# A helical minibinder for a bacterial lipocalin-like protein

The starting design is a 90-residue minibinder that rests mainly on its second helix, laid against strands and nearby loops of the target, a bacterial lipocalin-like domain-containing protein.

Target sequence: MAVLQYSRAEDQAVIDVVSDTPDALDPTSLLGTWMNTNGASGGMAKVILTLKDGALTVRVIGADEPEPHDWGEITAAVYAKSVDSKDGMAFSATYDFGFMATHLQANVKQGVLVIASFTRFKDDSGRANYFVREFFYQP

Starting design: SSPKEVRRMLKKAVEAGEPFLVKLKEKIAEGVSVNEIRAMVLGFMDKYLNGDLAPYSEEATILVENSNDVNEQYDIAEKVYLRLKEVYAQ

Backbone model:
Amino acid sequence: MAVLQYSRAEDQAVIDVVSDTPDALDPTSLLGTWMNTNGASGGMAKVILTLKDGALTVRVIGADEPEPHDWGEITAAVYAKSVDSKDGMAFSATYDFGFMATHLQANVKQGVLVIASFTRFKDDSGRANYFVREFFYQP
Amino acid sequence: SSPKEVRRMLKKAVEAGEPFLVKLKEKIAEGVSVNEIRAMVLGFMDKYLNGDLAPYSEEATILVENSNDVNEQYDIAEKVYLRLKEVYAQ
């Protein structure tokens, strides 16, 4: 079986942790279409968060030229602020493009979605791994 | 960070701050939502006022997060910028 994974270094576990929303968490505050405040960003132009079959689904539209690039849908793990909260207000997810992987960690506060993204290159290109933190709003 | 590095960070923040305030004013005039303005201000402070410069934005971050008035958010950002200019001029 497989496992894709991801990559081995992470494991699968696998799933990181959790690839779907736990029964007790309500992801309503995450749902919707989120636009990047930086129109000149070379990374994520738009992030769409939806609930499909009980799991939070992430779809990033990249800010590529000549036109936006759809990264596709992946499942995210949802988190609350504390063990006592049922408000799913944060998520994590990993896109694996083969030659690189981008891990997202995000949270919502006061109508703003903040996404920390961590990109690792898995090819022999010599490109450095990097980190970007971007701020999104719902139109 | 060394004092020299801190001063370079401060210079970058001051140089970016004026055009940022101009852009913020333009967005307010366009009628964009308070959430968009809040995200813009938080994003600027996160990018330029982190690490050793975080004390310059700590109070402002709380104020911006809790403000629902775009003009108040602009005033908070402007106050931070003017403080940075003052410190950099020393």
């Amino acid at each position: 079986m497989a496992v894709l994974q991801y990559s081995r270094a992470e494991d699968q576990a696998v799933i990181d942790v959790v690839s779907d929303t736990p029964d007790a968490l309500d992801p309503t505050s995450l749902l919707g279409t989120w636009m990047n405040t930086n129109g000149a960003s070379g990374g994520m132009a738009k992030v769409i968060l939806t609930l499909k079959d009980g799991a939070l689904t992430v779809r990033v539209i990249g800010a590529d030229e000549p036109e936006p690039h759809d990264w596709g849908e992946i499942t995210a793990a949802v988190y609350a602020k504390s063990v006592d909260s049922k408000d799913g207000m944060a998520f994590s997810a990993t896109y694996d493009f083969g030659f690189m992987a981008t891990h997202l960690q995000a949270n919502v506060k006061q109508g703003v979605l903040v996404i920390a993204s961590f990109t690792r290159f898995k090819d022999d290109s010599g490109r450095a791994n990097y980190f970007v933190r971007e701020f999104f709003y719902q139109p | 960070s060394s004092p020299k590095e801190v001063r370079r960070m401060l210079k970058k923040a001051v140089e970016a701050g004026e055009p940022f305030l101009v852009k913020l004013k333009e967005k307010i005039a366009e009628g964009v939502s308070v959430n968009e303005i809040r995200a813009m201000v938080l994003g600027f402070m996160d990018k330029y006022l982190n690490g050793d410069l975080a004390p310059y934005s700590e109070e402002a971050t709380i104020l911006v997060e809790n403000s629902n008035d775009v003009n108040e958010q602009y005033d908070i950002a402007e106050k931070v910028y003017l403080r940075l200019k003052e410190v950099y001029a020393q």

Along binder helix 2, Asn35 meets target Gly111, Glu36 lies against Tyr137 and Met40 touches Thr37. Binder Arg38 and Ala39 both contact target Val112, Leu42 sits on Phe135, and Asp46 pairs with Arg133. From helix 3, binder Glu65 reaches target Lys109.

All structures and binding changes here are computational predictions, not measurements. Each mutant is built on the best design so far and compared with it.

## Asp46Leu

Binder Asp46 forms a salt bridge with target Arg133 and rests against Phe135. What Asp46Leu does to predicted binding is weaken it greatly. The mutant has no reliable docked position. Leucine might suit the phenylalanine ring, but it cannot pair with arginine, which is the likely cost.

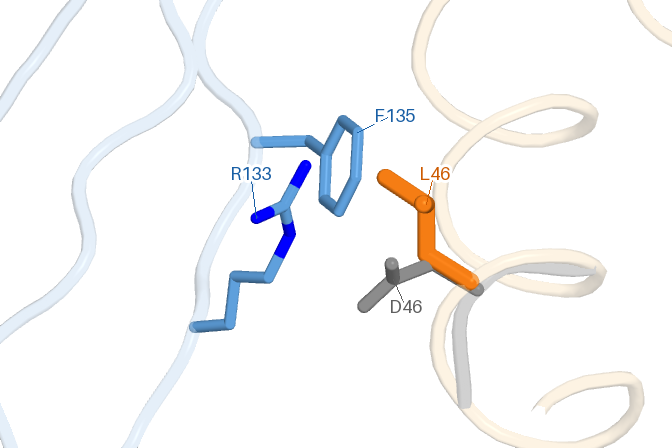
Asp46Leu, overlaid on the earlier design's pose, with target Arg133 and Phe135 (in all close-ups the old side chain is gray, the new one orange and the target blue). The close-ups each come from a single predicted structure, whose polar contacts are dashed; the text goes by what most predictions agree on, which may be fewer bonds.

## Lys23Tyr

Lys23, on binder helix 1, only grazes target Thr37. The Lys23Tyr mutant is predicted to bind much less tightly than the best design so far. Its placement becomes uncertain, and losing so slight a contact does not explain why.

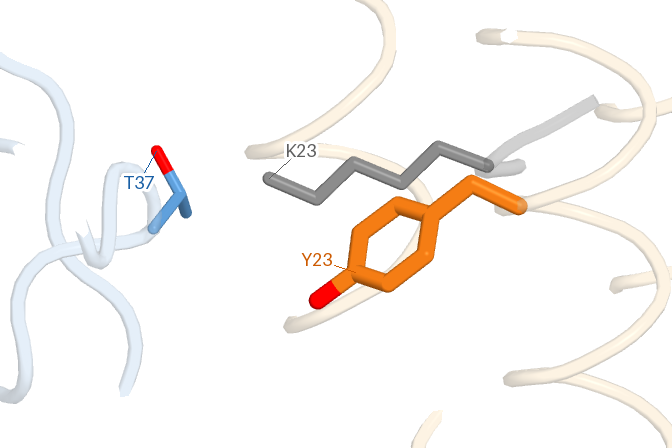
Lys23Tyr with target Thr37.

## Glu65Phe

Binder Glu65 lies against target Lys109 and forms a salt bridge with it. The Glu65Phe mutant probably binds less strongly, according to the prediction. The ring contacts target Lys109 and Gln110, and binder Leu42 gains a contact with Val112. The added packing apparently does not repay the lost charge pair.

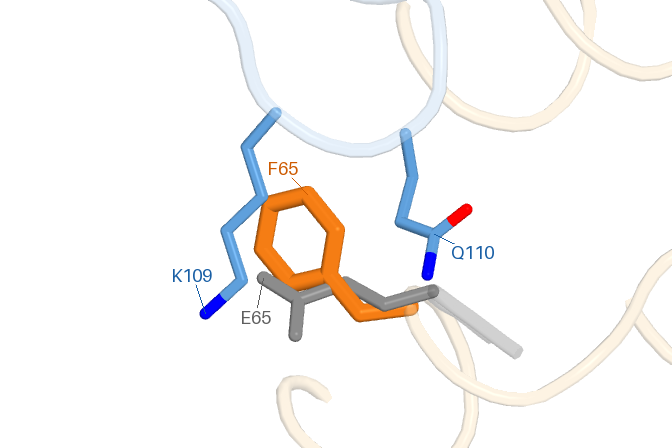
Glu65Phe with target Lys109 and Gln110.

## Glu65Met

Here binder Glu65, the partner of target Lys109, becomes methionine. Modelled binding is sharply diminished, and no dependable pose emerges. A flexible, nonpolar chain presumably gives up the salt bridge while offering little to these polar surroundings.

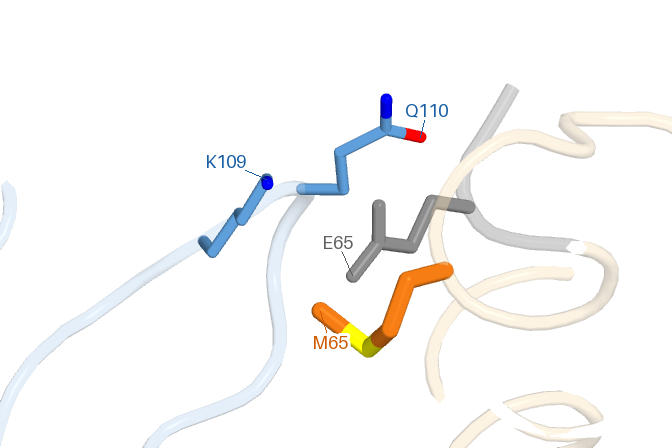
Glu65Met with target Lys109 and Gln110.

## Glu65Tyr

Glu65Tyr puts a ring bearing a hydroxyl in place of the binder's salt bridge to target Lys109. Its predicted effect is to strengthen binding greatly, and the substitution is carried forward.

Tyr65 lies against target Lys109 and Gln110, and binder Leu42 again picks up Val112. Phenylalanine makes the same contacts, so they alone do not explain the gain. The hydroxyl is the only chemical difference, and it may let a ring fit more comfortably among polar groups.

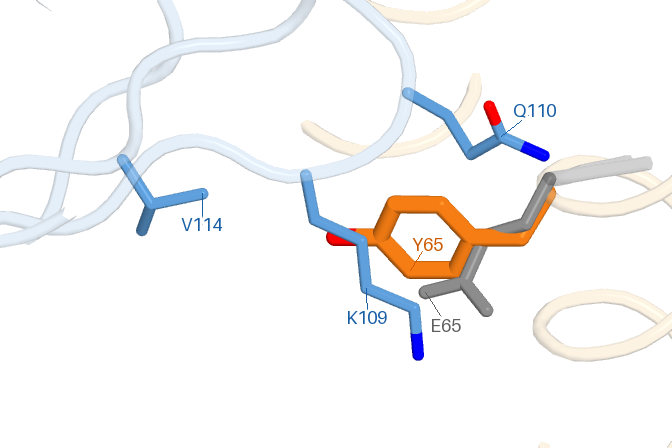
Glu65Tyr with target Lys109, Gln110 and Val114.

## Asp46Asn

Binder Asp46 still pairs with target Arg133 and touches Phe135. The Asp46Asn mutant is expected to bind less tightly than the best design so far. Asn46 contacts both residues and hydrogen-bonds to the Arg133 backbone, but the salt bridge is gone. Taken with the leucine result, this suggests that polarity helps and a negative charge helps more.

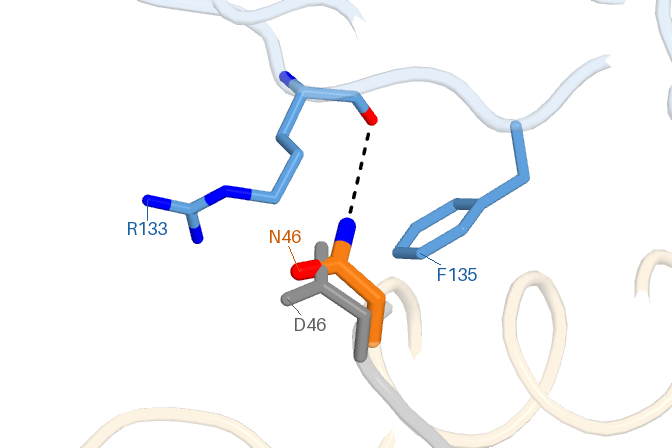
Asp46Asn with target Arg133 and Phe135.

## Arg38Ala

Binder Arg38 hydrogen-bonds to the backbone of target Gln110 and lies along Gln110 and Val112. The prediction is that Arg38Ala probably binds far less strongly. The mutant cannot be placed with confidence. A methyl group likely loses both the hydrogen bond and the packing of the long chain, and this substitution cannot separate the two.

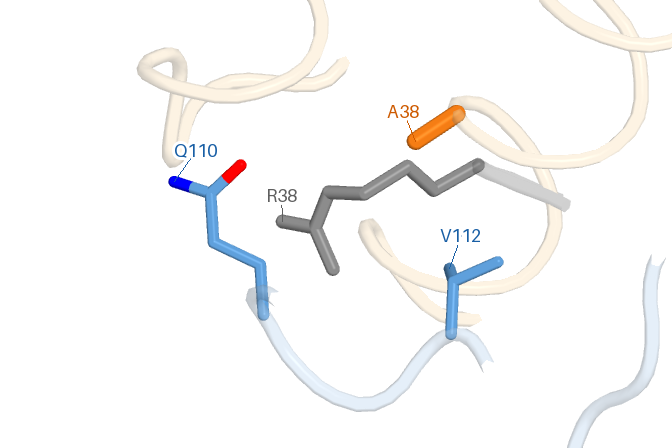
Arg38Ala with target Gln110 and Val112.

## Ala39Val

Here binder Ala39, which sits against target Val112, grows by two methyl groups. Computed binding is greatly diminished, with no trustworthy pose. The helix may lie too close to the target to admit a branched side chain, and valine is also less suited to helices than alanine.

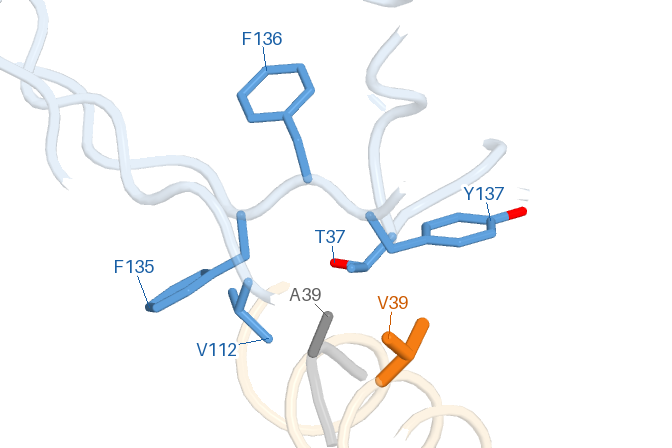
Ala39Val with target Thr37, Val112, Phe135, Phe136 and Tyr137.

## Glu36Asp

In the best design so far, binder Glu36 rests on target Tyr137 and hydrogen-bonds to it. What Glu36Asp does to modelled binding is weaken it severely. The docking becomes uncertain. Aspartate keeps the charge but is one carbon shorter, so reach is the likely problem.

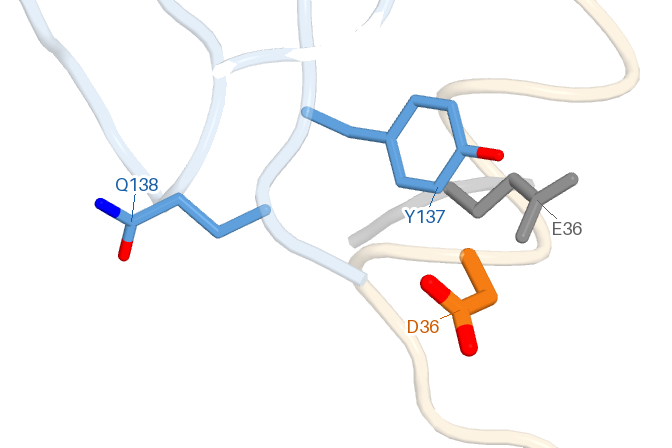
Glu36Asp with target Tyr137 and Gln138.

## Asn35Leu

Binder Asn35 sits against Gly111 in a target loop. The Asn35Leu mutant is predicted to bind less tightly than the best design so far. Leu35 keeps that contact and adds no other. Glycine presents mostly backbone, which may suit a polar amide better than a hydrocarbon.

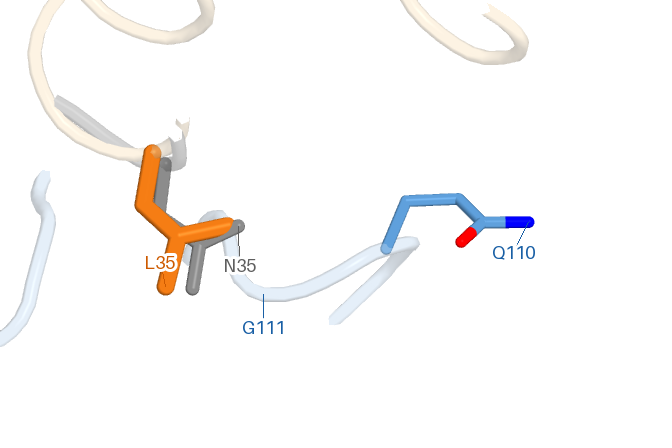
Asn35Leu with target Gln110 and Gly111.

## Glu36Gln

Glu36Gln replaces the binder carboxylate that hydrogen-bonds to target Tyr137 with an amide. In the model, the mutant probably binds more strongly, and it becomes the best design so far.

Gln36 stays against Tyr137 without the hydrogen bond, so that bond appears dispensable. Glutamine retains the length that aspartate lacks, and a neutral group may be easier to shield from water beside the ring.

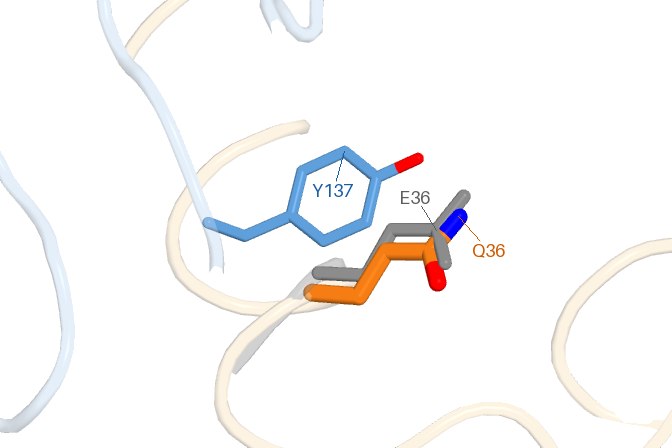
Glu36Gln with target Tyr137.

## Leu42Ile

Here binder Leu42, which spans target Val112 and Phe135, becomes its isomer isoleucine. Predicted binding is diminished. Ile42 keeps Phe135 but loses Val112, which binder Tyr65 now touches. Branching nearer the backbone seems to fit this hydrophobic patch less well.

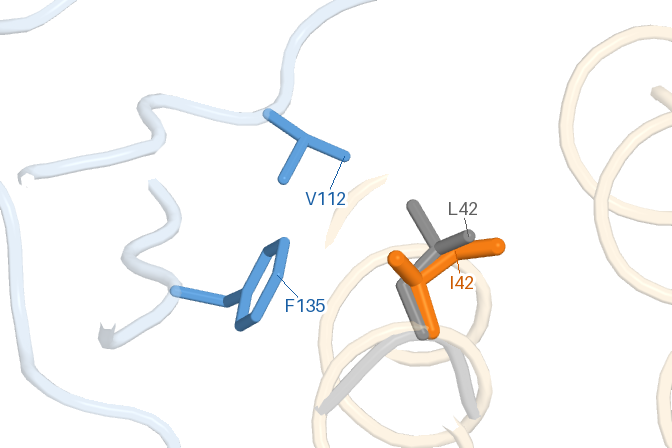
Leu42Ile with target Val112 and Phe135.

## Lys47Arg

Lys47, on binder helix 2, just brushes target Asn38. The computed effect of Lys47Arg is to strengthen binding, and the substitution is kept. Arg47 settles against Asn38. With the charge unchanged, the gain plausibly comes from the longer reach and broad, flat tip of arginine.

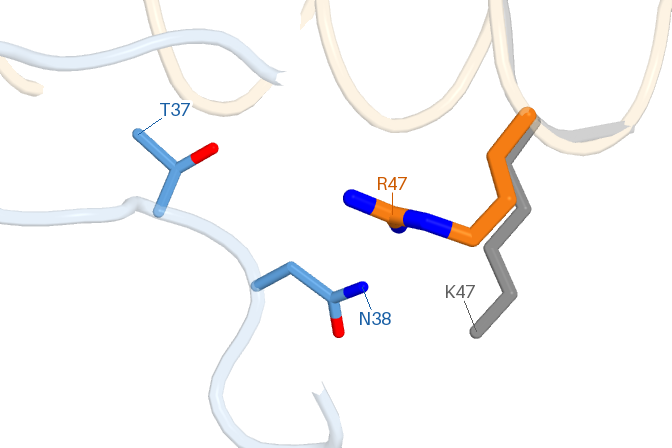
Lys47Arg with target Thr37 and Asn38.

## Gln36Asp

Binder Gln36 lies against target Tyr137. The Gln36Asp mutant is expected to bind far less tightly than the best design so far. Aspartate again leaves no convincing pose, consistent with a side chain that is too short and brings back an unhelpful charge.

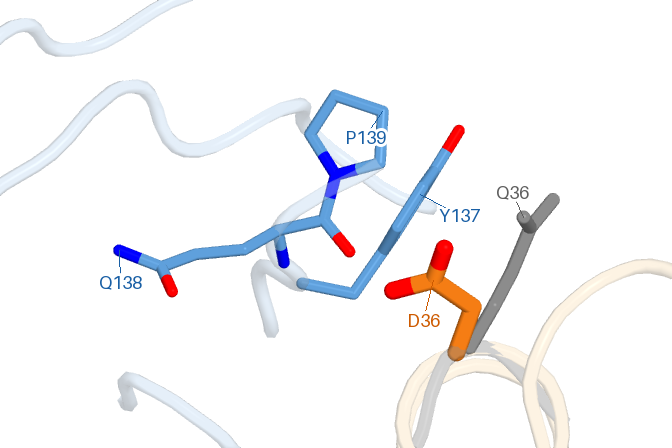
Gln36Asp, overlaid on the earlier design's pose, with target Tyr137, Gln138 and Pro139.

## Leu42Phe

Binder Leu42 bridges target Val112 and Phe135. The Leu42Phe mutant probably binds much less strongly, by the prediction. Phe42 touches both residues, so no missing partner accounts for the drop. The larger, rigid ring may keep the helix from seating closely.

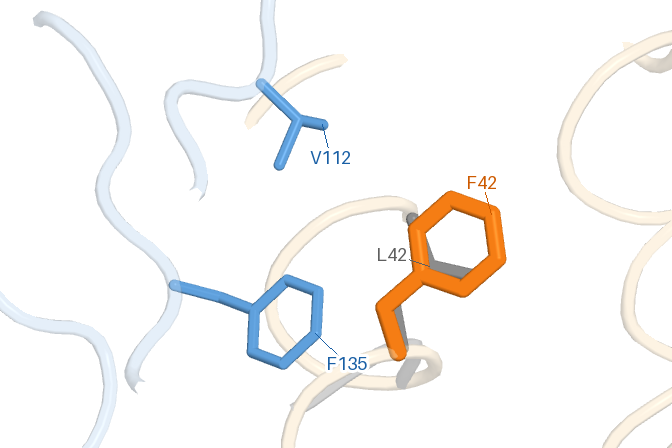
Leu42Phe with target Val112 and Phe135.

## Gln36Tyr

Here binder Gln36, the neighbor of target Tyr137, becomes a tyrosine itself. Modelled binding is greatly diminished. Tyr36 still contacts Tyr137, leaving the cause unclear, though the site may need a slimmer, more flexible side chain.

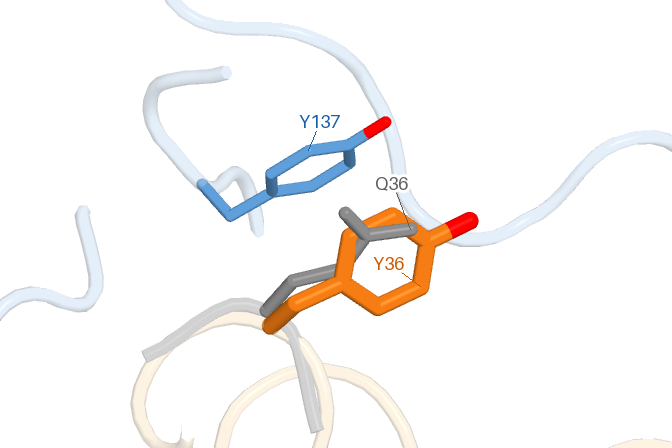
Gln36Tyr with target Tyr137.

## Final design: Glu36Gln+Lys47Arg+Glu65Tyr

The overall best design carries these three substitutions. It is predicted to bind far more strongly than the starting design, with a confidently modelled interface in which binder Tyr65 also has a backbone hydrogen bond with target Gln110.

Final sequence: SSPKEVRRMLKKAVEAGEPFLVKLKEKIAEGVSVNQIRAMVLGFMDRYLNGDLAPYSEEATILVYNSNDVNEQYDIAEKVYLRLKEVYAQ

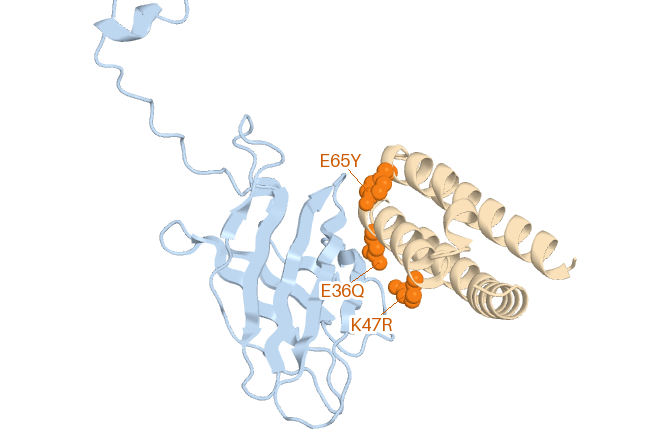
The whole final complex, with the target pale blue, the binder pale orange and the side chains that differ from the start as orange spheres.

## What this target wants from a binder

The predictions favor a helix fitted closely to target Val112 and Phe135, with a small alanine at binder position 39 and leucine at 42. Around this center they favor Arg38 reaching the target's Gln110 backbone, a negative Asp46 facing Arg133, and a polar Asn35 beside Gly111.

The predicted gains come from the rim: a neutral glutamine at binder position 36 against target Tyr137, arginine at 47 against Asn38 and, most of all, tyrosine at 65 against Lys109 and Gln110.

On the binder, the predictions argue against extra bulk or altered branching at 39 and 42, trimming Arg38, neutralizing Asp46, and aspartate or tyrosine at 36. They also disfavor nonpolar replacements at 35 and 65, and tyrosine at 23. Added hydrophobicity alone never improves predicted binding in these mutants, where shape and well-placed polar groups appear to matter more.